# Mutating a minibinder against an MpsC domain protein

The target was the bacterial Na+-translocating membrane potential-generating system MpsC domain-containing protein.

Target sequence: MTRKTKGQVEAEISQAVVKFELEYMGRGPSDVRTRLLQDMIVVRLQGILTPAERQLVKVEGVELIKQVRAKLLETGKSALKQSMEEITGLSAVSMHADLSTTTGERVILFVMADNVEEKFGGLRR

Starting binder sequence: SKEEEEEEFIRFVRREKYRRARKYGISEERAERFIKVAREFAGNPKKRKVLYEILSDGLIGNR

Modelled complex:
């Protein structure tokens, strides 16, 4: 039985999130970075807004885009939490997300039932 | 009419979501949950436009 490293887990999570974006939104982010941080998994996605959405932000404000995207993310929330559980072997307690319309960045944060960083790192990183 | 625009929107969302479900192995049940949420947007032209842009896939050359 081979134990995954922290970096391997982070990469697997990034890949799962990219696949989710492709499957649900039809386009992948330009960049995804994942960090295991104590009992949390923090995923940053960049480049998720379409050009039309960026124009709508200028006219309608951020709230419209955030509302639509947040509601859509909720439809896939259980699938994302399940992916985190399958990759880490830990239960996912909650998922939180927000979108920056200034940068086109989304942050997704999973709270896990145990210290996921310690499980895979063994060292502070 | 407004009702026709809303029904056209839902047909678009359903078509695109089922296409992706078949391509990527997403269950029909999960696809229907997405469509149910999209119906909440059908009465708002601005929200329809947002979802249309999201579901129009990246093959059209986003930057």
């Amino acid at each position: 039985m081979t134990r995954k490293t922290k970096g391997q887990v982070e990469a697997e999570i990034s890949q799962a999130v990219v696949k989710f974006e492709l499957e649900y939104m039809g386009r992948g982010p330009s960049d995804v970075r994942t960090r295991l941080l104590q009992d949390m998994i923090v995923v940053r996605l960049q480049g998720i807004l379409t050009p039309a959405e960026r124009q709508l932000v200028k006219v309608e404000g951020v709230e419209l885009i955030k509302q639509v995207r947040a509601k859509l993310l909720e439809t896939g929330k259980s699938a994302l939490k399940q992916s985190m559980e399958e990759i880490t072997g830990l239960s996912a307690v909650s998922m939180h997300a927000d979108l920056s319309t200034t940068t086109g960045e989304r942050v997704i944060l999973f709270v896990m039932a145990d210290n996921v960083e310690e499980k895979f790192g063994g060292l502070r990183r | 009419s407004k009702e026709e625009e809303e029904e056209e929107f839902i047909r678009f969302v359903r078509r695109e979501k089922y296409r992706r479900a078949r391509k990527y192995g997403i269950s029909e049940e999960r696809a229907e949950r997405f469509i149910k949420v999209a119906r909440e947007f059908a009465g708002n032209p601005k929200k329809r436009k947002v979802l249309y842009e999201i579901l129009s896939d990246g093959l059209i050359g986003n930057r």

Every structure and binding outcome described here came from computation, not experiment.

Trial 1. D57L in the binder's third helix was combined with N62S and R63Y in its tail. The starting design had no reliable docked position, so the old residues' contacts were unknown. Predicted binding was reduced, and the start remained the incumbent, the best design so far. The variant's placement was also uncertain, leaving the loss unexplained.

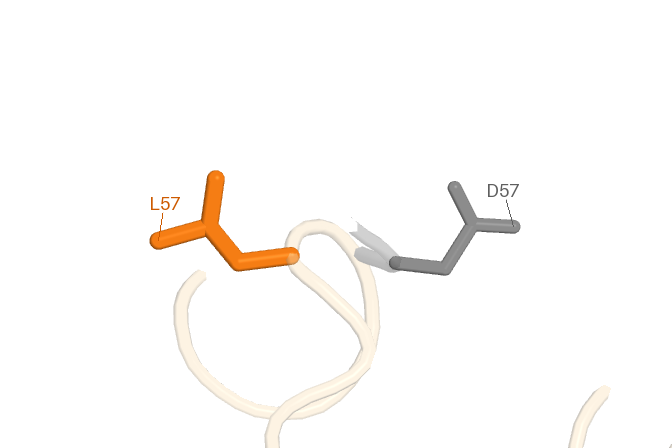
D57L, with the old binder laid onto the new pose, the old side chain gray and the new orange; target residues, blue elsewhere, are too distant to appear. Each close-up shows one of several predicted models, with close polar atoms joined by dashes; the text counts only contacts that most of the models share.

Trial 2. R30K exchanged one positive side chain for another in helix 2, again with no known prior contacts. The mutation was predicted to be advantageous and was kept. The binder now docked convincingly, with its Lys30 lying against target Glu23 in a salt bridge. Arginine can also pair with glutamate, so lysine's smaller head may simply have fitted better.

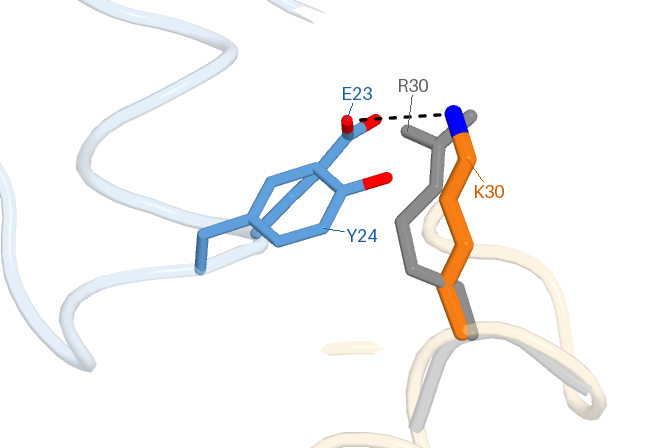
R30K near target Glu23 and Tyr24, with the old binder laid onto the new pose.

Trial 3. F34Y and F41M in helix 2 accompanied L51E in helix 3. Binder Phe34 had rested on target Tyr24, Met25, Gly26 and Leu72, and Phe41 on target Val68, Lys71 and Leu72, while Leu51 grazed that same leucine. The result was a large predicted loss, and no credible complex remained. Adding a hydroxyl and a charge near this largely nonpolar patch may have been costly, though no mutation could be singled out.

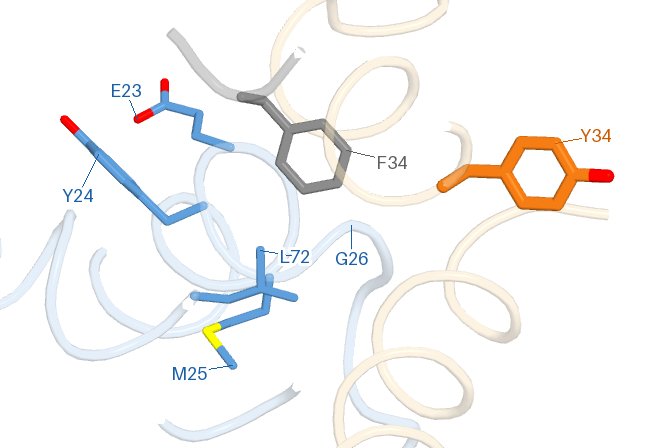
F34Y laid onto the earlier pose, near target Tyr24, Met25, Gly26 and Leu72.

Trial 4. F9H replaced a helix 1 phenylalanine that had no consistent contact with the target. It was predicted to be severely damaging, and the binder could no longer be placed reliably. Interface contacts did not explain this; perhaps the phenylalanine supported the binder's own fold.

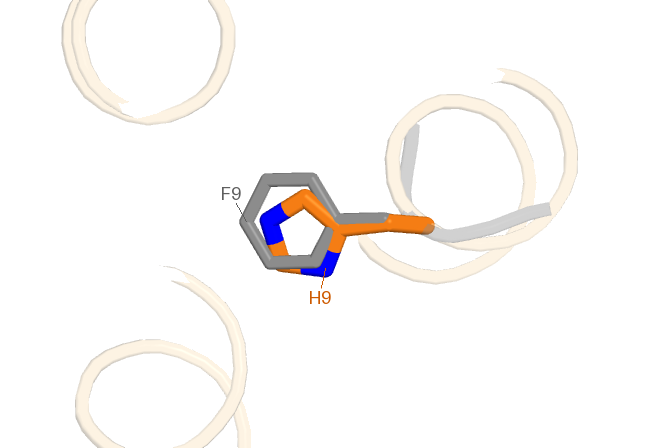
F9H laid onto the earlier pose, with no target residue close enough to draw.

Trial 5. R19K in helix 1 came with E53A and I54R in helix 3. Binder Arg19 had no lasting target contact, binder Glu53 touched target Ala52, and Ile54 lay against target Gly26, Arg27 and Arg69. Predicted binding was greatly improved, and all three entered the incumbent. Binder Arg54 hydrogen-bonded to the backbone of target Met25 and Ile48 and formed a salt bridge with target Glu53, despite the nearby positive charge of target Arg69. The backbone of binder Ala53 bonded to target Thr50, while Lys19 found no partner. The new polar bonds, and removing an acid near target Glu53, plausibly accounted for the gain.

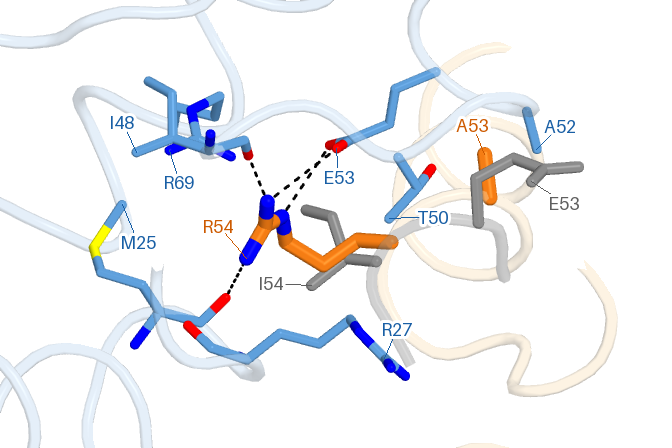
I54R and E53A among target Met25, Ile48, Thr50, Glu53 and Arg69.

Trial 6. A53N in helix 3 was joined by N62L and R63L in the tail. Binder Ala53 had contacted target Thr50, Ala52 and Glu53; Asn62 brushed target Arg27, to which the backbone of Arg63 bonded. The set was computed to be strongly unfavorable. Binder Asn53 and Leu62 both touched target Ala52, but the two backbone hydrogen bonds vanished, which probably outweighed the added packing.

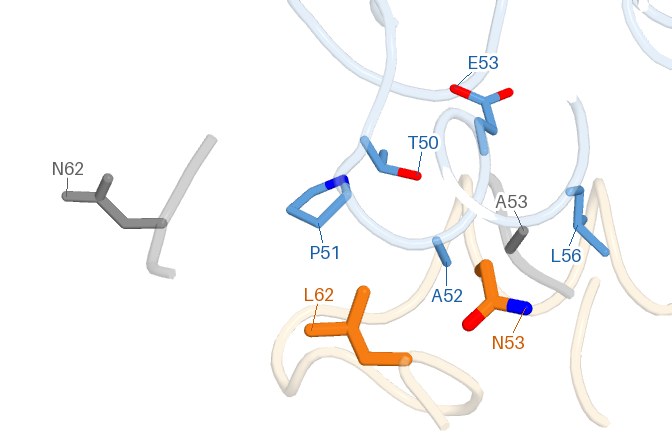
A53N and N62L beside target Thr50, Pro51, Ala52 and Glu53.

Trial 7. K17R altered a helix 1 lysine that hydrogen-bonded to the backbone of target Leu22 and Glu23. Predicted binding was essentially unchanged, so the incumbent stayed. Arginine made the same bonds, suggesting that either long hydrogen-bond donor could reach these carbonyls.

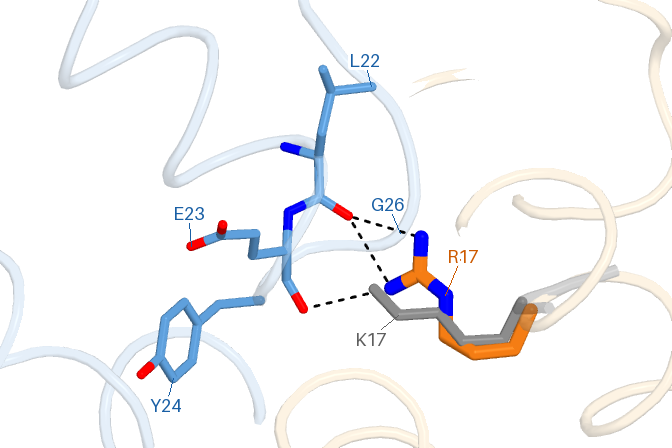
K17R beside target Leu22, Glu23, Tyr24 and Gly26.

Trial 8. F34Q put a polar amide in place of the helix 2 ring covering target Tyr24, Met25, Gly26 and Leu72. It was predicted to impair binding severely. Binder Gln34 gained a hydrogen bond to target Thr75 but retained only Tyr24 of the four original partners. One polar bond apparently could not replace broad nonpolar coverage.

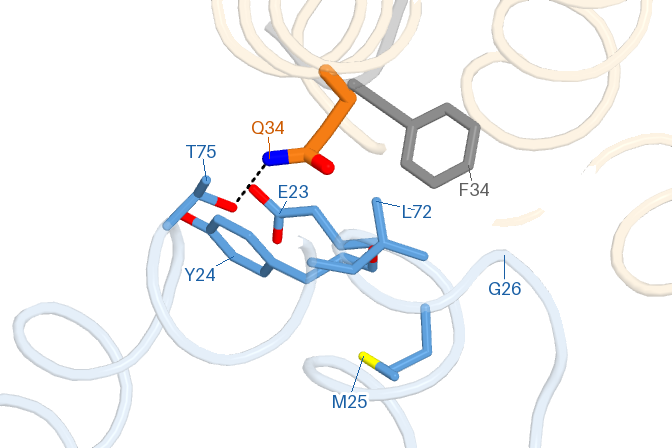
F34Q among target Tyr24, Met25, Gly26, Leu72 and Thr75.

Trial 9. F41L shrank the helix 2 residue lying on target Val68, Lys71 and Leu72. The mutation was predicted to be tolerated, with no clear gain, and was not kept. Binder Leu41 touched only target Lys71, but binder Leu51 settled against target Val68, possibly compensating for the missing ring.

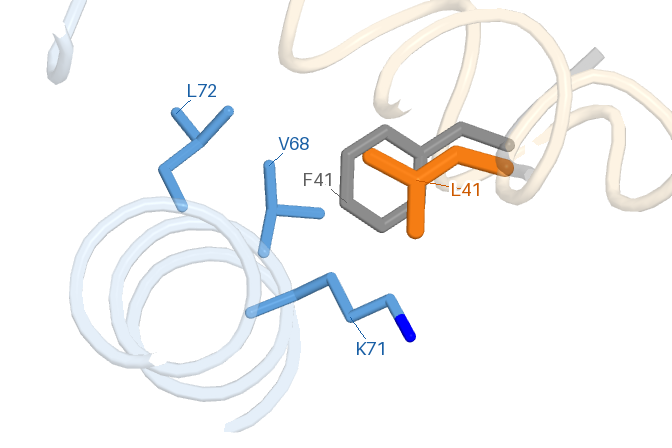
F41L facing target Val68, Lys71 and Leu72.

Trial 10. R20Q in helix 1, F41M in helix 2 and L59S in the tail were tried together. Binder Arg20 had leaned on the like-charged target Arg27, Phe41 covered target Val68, Lys71 and Leu72, and Leu59 skimmed target Pro51. Predicted binding stayed about level, and the incumbent stood. Binder Gln20 bonded to the backbone of target Gly26, and Met41 preserved all three of the ring's partners, again suggesting that position 41 need not be aromatic.

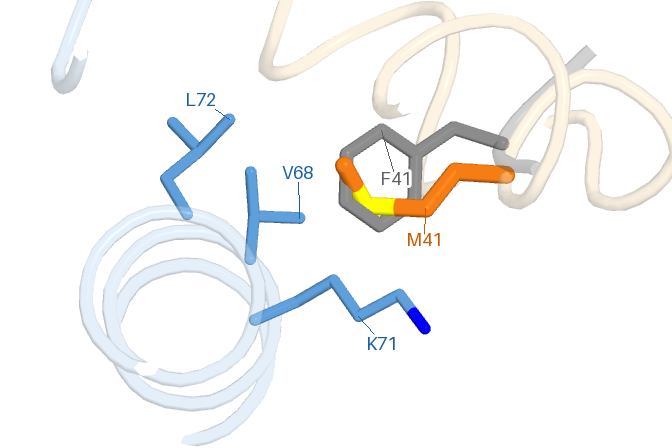
F41M facing target Val68, Lys71 and Leu72.

Trial 11. E40Y, L51K and L59Q changed helix 2, helix 3 and the tail. Binder Glu40 had formed a salt bridge with target Lys71, while Leu51 and Leu59 lightly touched target Val68 and Pro51, respectively. A large predicted loss followed, with no dependable binding arrangement. Removing the salt bridge or placing a charge beside the nonpolar patch could each have contributed.

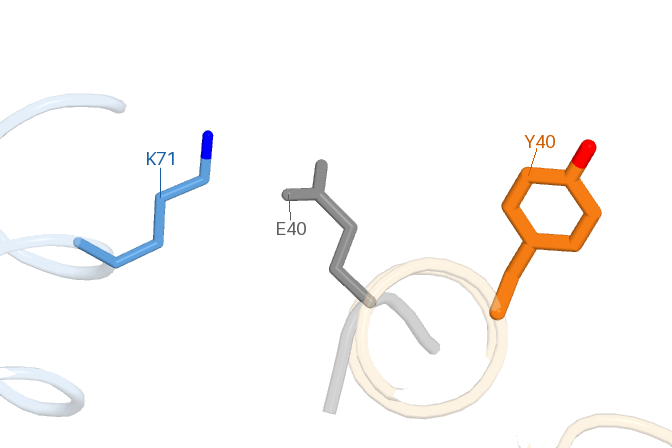
E40Y laid onto the earlier pose, near target Lys71.

Trial 12. Y24R, K30Y and K49E placed one mutation in each helix. Binder Tyr24 had contacted target Leu22, Lys30 paired with target Glu23, and Lys49 lay on target Leu56. Predicted binding was sharply reduced. Binder Tyr30 touched target Glu23, Tyr24 and Ala79 without the salt bridge, Arg24 scarcely reached target Leu22, and Glu49 stayed on target Leu56. Binder Lys17 also traded its two backbone bonds for one to target Tyr24, so a looser hold on this helix end was a likely cause.

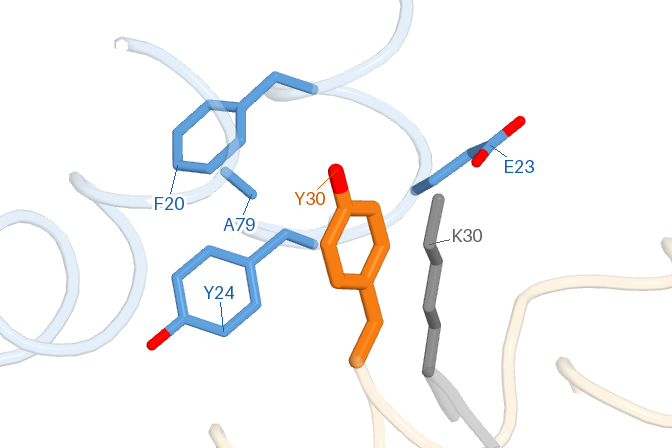
K30Y among target Phe20, Glu23, Tyr24 and Ala79.

Trial 13. K49M, V50L and S56T all fell in helix 3. Binder Lys49 had touched target Leu56, Val50 nestled among target Leu56, Leu64, Ile65 and Val68, and the backbone of Ser56 bonded to target Arg27. The combination was predicted to be highly damaging. Binder Met49 and Leu50 kept the same partners, whereas Thr56 lost the hydrogen bond. Crowding by the larger leucine was possible, but the contacts explained little of so large an effect.

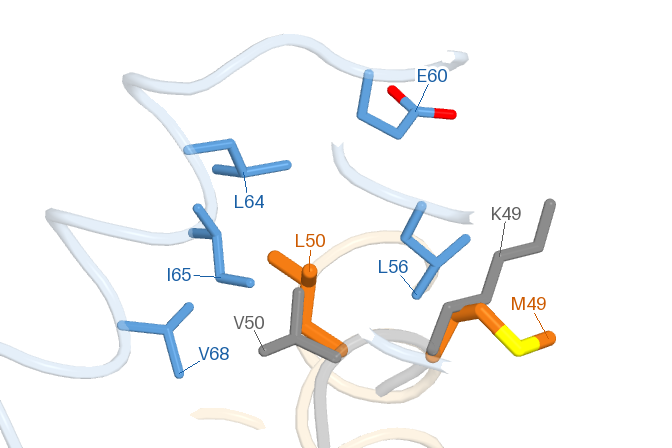
V50L and K49M against target Leu56, Glu60, Leu64, Ile65 and Val68.

Trial 14. F41L was combined with A53E and R54I, which restored two starting residues. Binder Phe41 had covered target Val68, Lys71 and Leu72, while Ala53 and Arg54 bonded to target Thr50, Met25, Ile48 and Glu53. The variant was computed to be very unfavorable. Those polar bonds disappeared, and binder Ile54 returned to target Gly26, Arg27 and Arg69. Since F41L alone had been tolerated, the paired reversions were the probable cause.

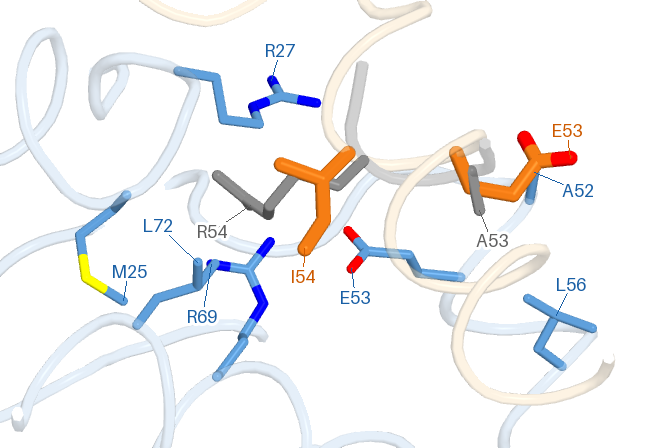
R54I and A53E near target Met25, Arg27, Ala52, Glu53 and Arg69.

Trial 15. F34I in helix 2 accompanied K46I and R54E in helix 3. Binder Phe34 had covered the patch around target Met25, Lys46 touched target Leu64 and paired with target Glu60, and Arg54 paired with target Glu53. Predicted binding was greatly reduced, and no trustworthy complex emerged. Losing the ring and two salt bridges, with an acid now aimed toward target Glu53, offered several inseparable explanations.

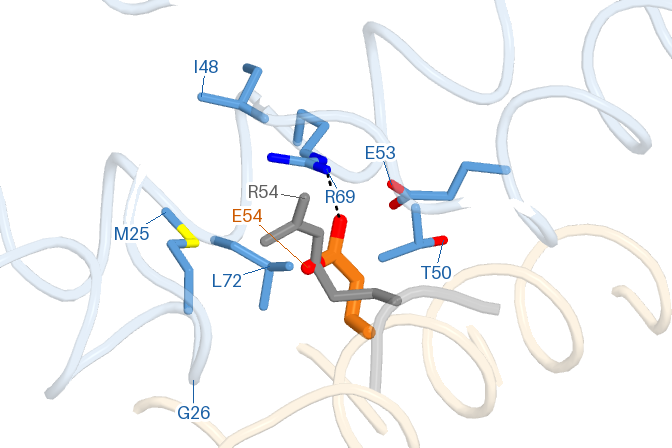
R54E near target Met25, Ile48, Glu53 and Arg69.

Trial 16. F41L returned, this time with L51F and D57G in helix 3. Binder Phe41 had rested on target Val68, Lys71 and Leu72, Leu51 only grazed target Val68, and Asp57 formed a salt bridge with target Arg27. The set brought a predicted gain, and all three were carried forward. Binder Phe51 now pressed on target Val68 and Leu72, and Leu41 on target Val68 and Lys71, although Gly57 gave up the salt bridge. Fuller packing from position 51 may have helped, but that mutation was never tested alone.

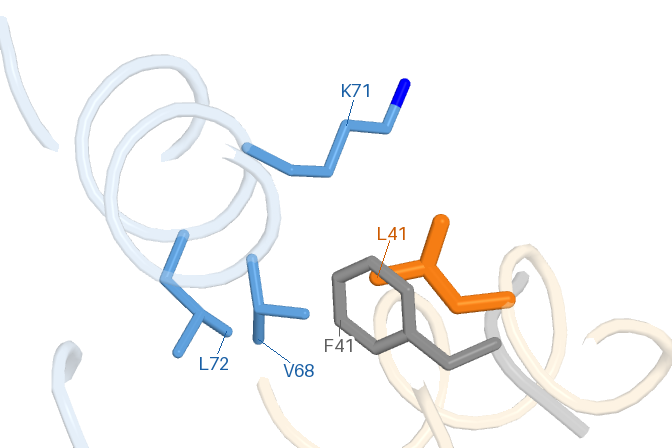
F41L beside target Val68, Lys71 and Leu72.

Trial 17. K17A, F34L and R54H spanned the three helices. Binder Lys17 had bonded to target Leu22 and Glu23, Phe34 covered its four target partners, and Arg54 bonded to target Met25, Arg27, Ile48 and Glu53. Together they were predicted to impair binding. Binder Ala17 lost contact and Leu34 only brushed the patch. Binder His54 hydrogen-bonded to target Met25, Glu53 and Arg69 but made no salt bridge. The shorter side chains seemed to lack the necessary reach.

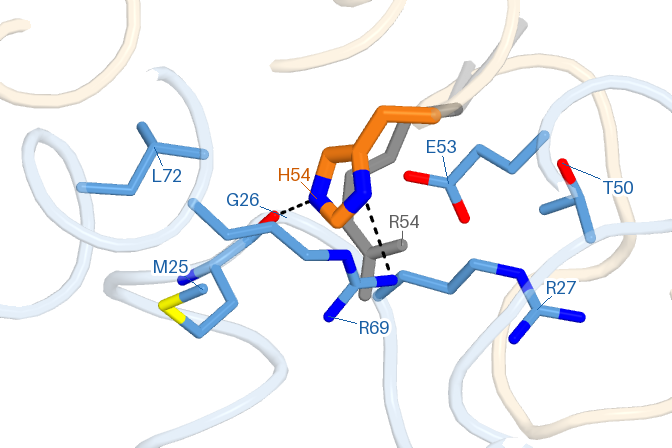
R54H among target Met25, Arg27, Glu53, Arg69 and Leu72.

Trial 18. G58Y added a ring just after helix 3, where glycine had made glancing contact with target Arg27. The predicted loss was large, and the binder's placement became uncertain. Tyrosine may have been too bulky, or the loop may have needed a backbone shape that glycine adopts more easily.

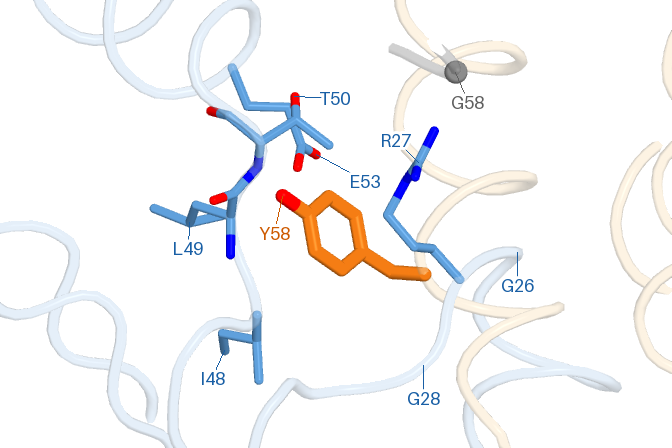
G58Y laid onto the earlier pose, near target Arg27, Gly28, Ile48 and Thr50.

Trial 19. K17Y replaced the helix 1 lysine bonded to the backbone of target Leu22 and Glu23. It was computed to be unfavorable. Binder Tyr17 kept only the bond to target Glu23, and Arg54 lost a backbone bond to target Arg27. Unlike lysine or arginine, a rigid ring with one hydroxyl probably could not serve both carbonyls.

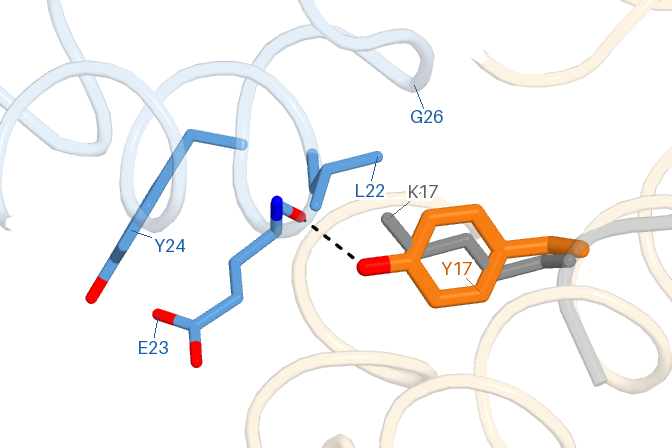
K17Y beside target Leu22, Glu23, Tyr24 and Gly26.

The best design overall came from trial 16 and carried R19K, R30K, F41L, L51F, E53A, I54R and D57G. Its modelled interface was confident, and its predicted binding was greatly improved over the start.

Final binder sequence: SKEEEEEEFIRFVRREKYKRARKYGISEEKAERFIKVARELAGNPKKRKVFYARLSGGLIGNR

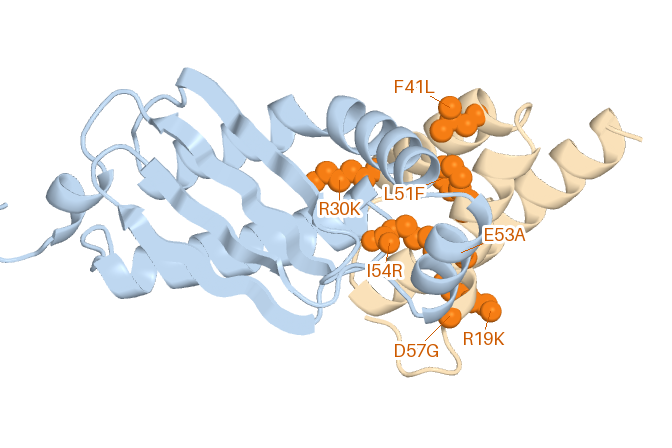
The final complex, with the target pale blue, the binder pale orange and side chains that differ from the start as orange spheres.

Against this target, the predictions favored a nonpolar center: phenylalanine at binder position 34 over target Tyr24, Met25, Gly26 and Leu72, with binder Val50 and Phe51 around target Val68, although those two were varied only in combinations. Binder position 41 was more permissive, accepting phenylalanine, leucine or methionine.

Around that center, they favored long donors that reached the target's backbone and acids: lysine or arginine at binder position 17, lysine at 30 facing target Glu23, and arginine at 54, alongside a small Ala53, facing target Glu53. Binder Glu40 and Lys46 added salt bridges to target Lys71 and Glu60. The predictions argued against a polar or smaller residue at binder position 34, tyrosine at 17 or 58, and histidine in place of Phe9, even without a target contact there. Charges at position 51 also looked risky, though only on the evidence of combined mutations.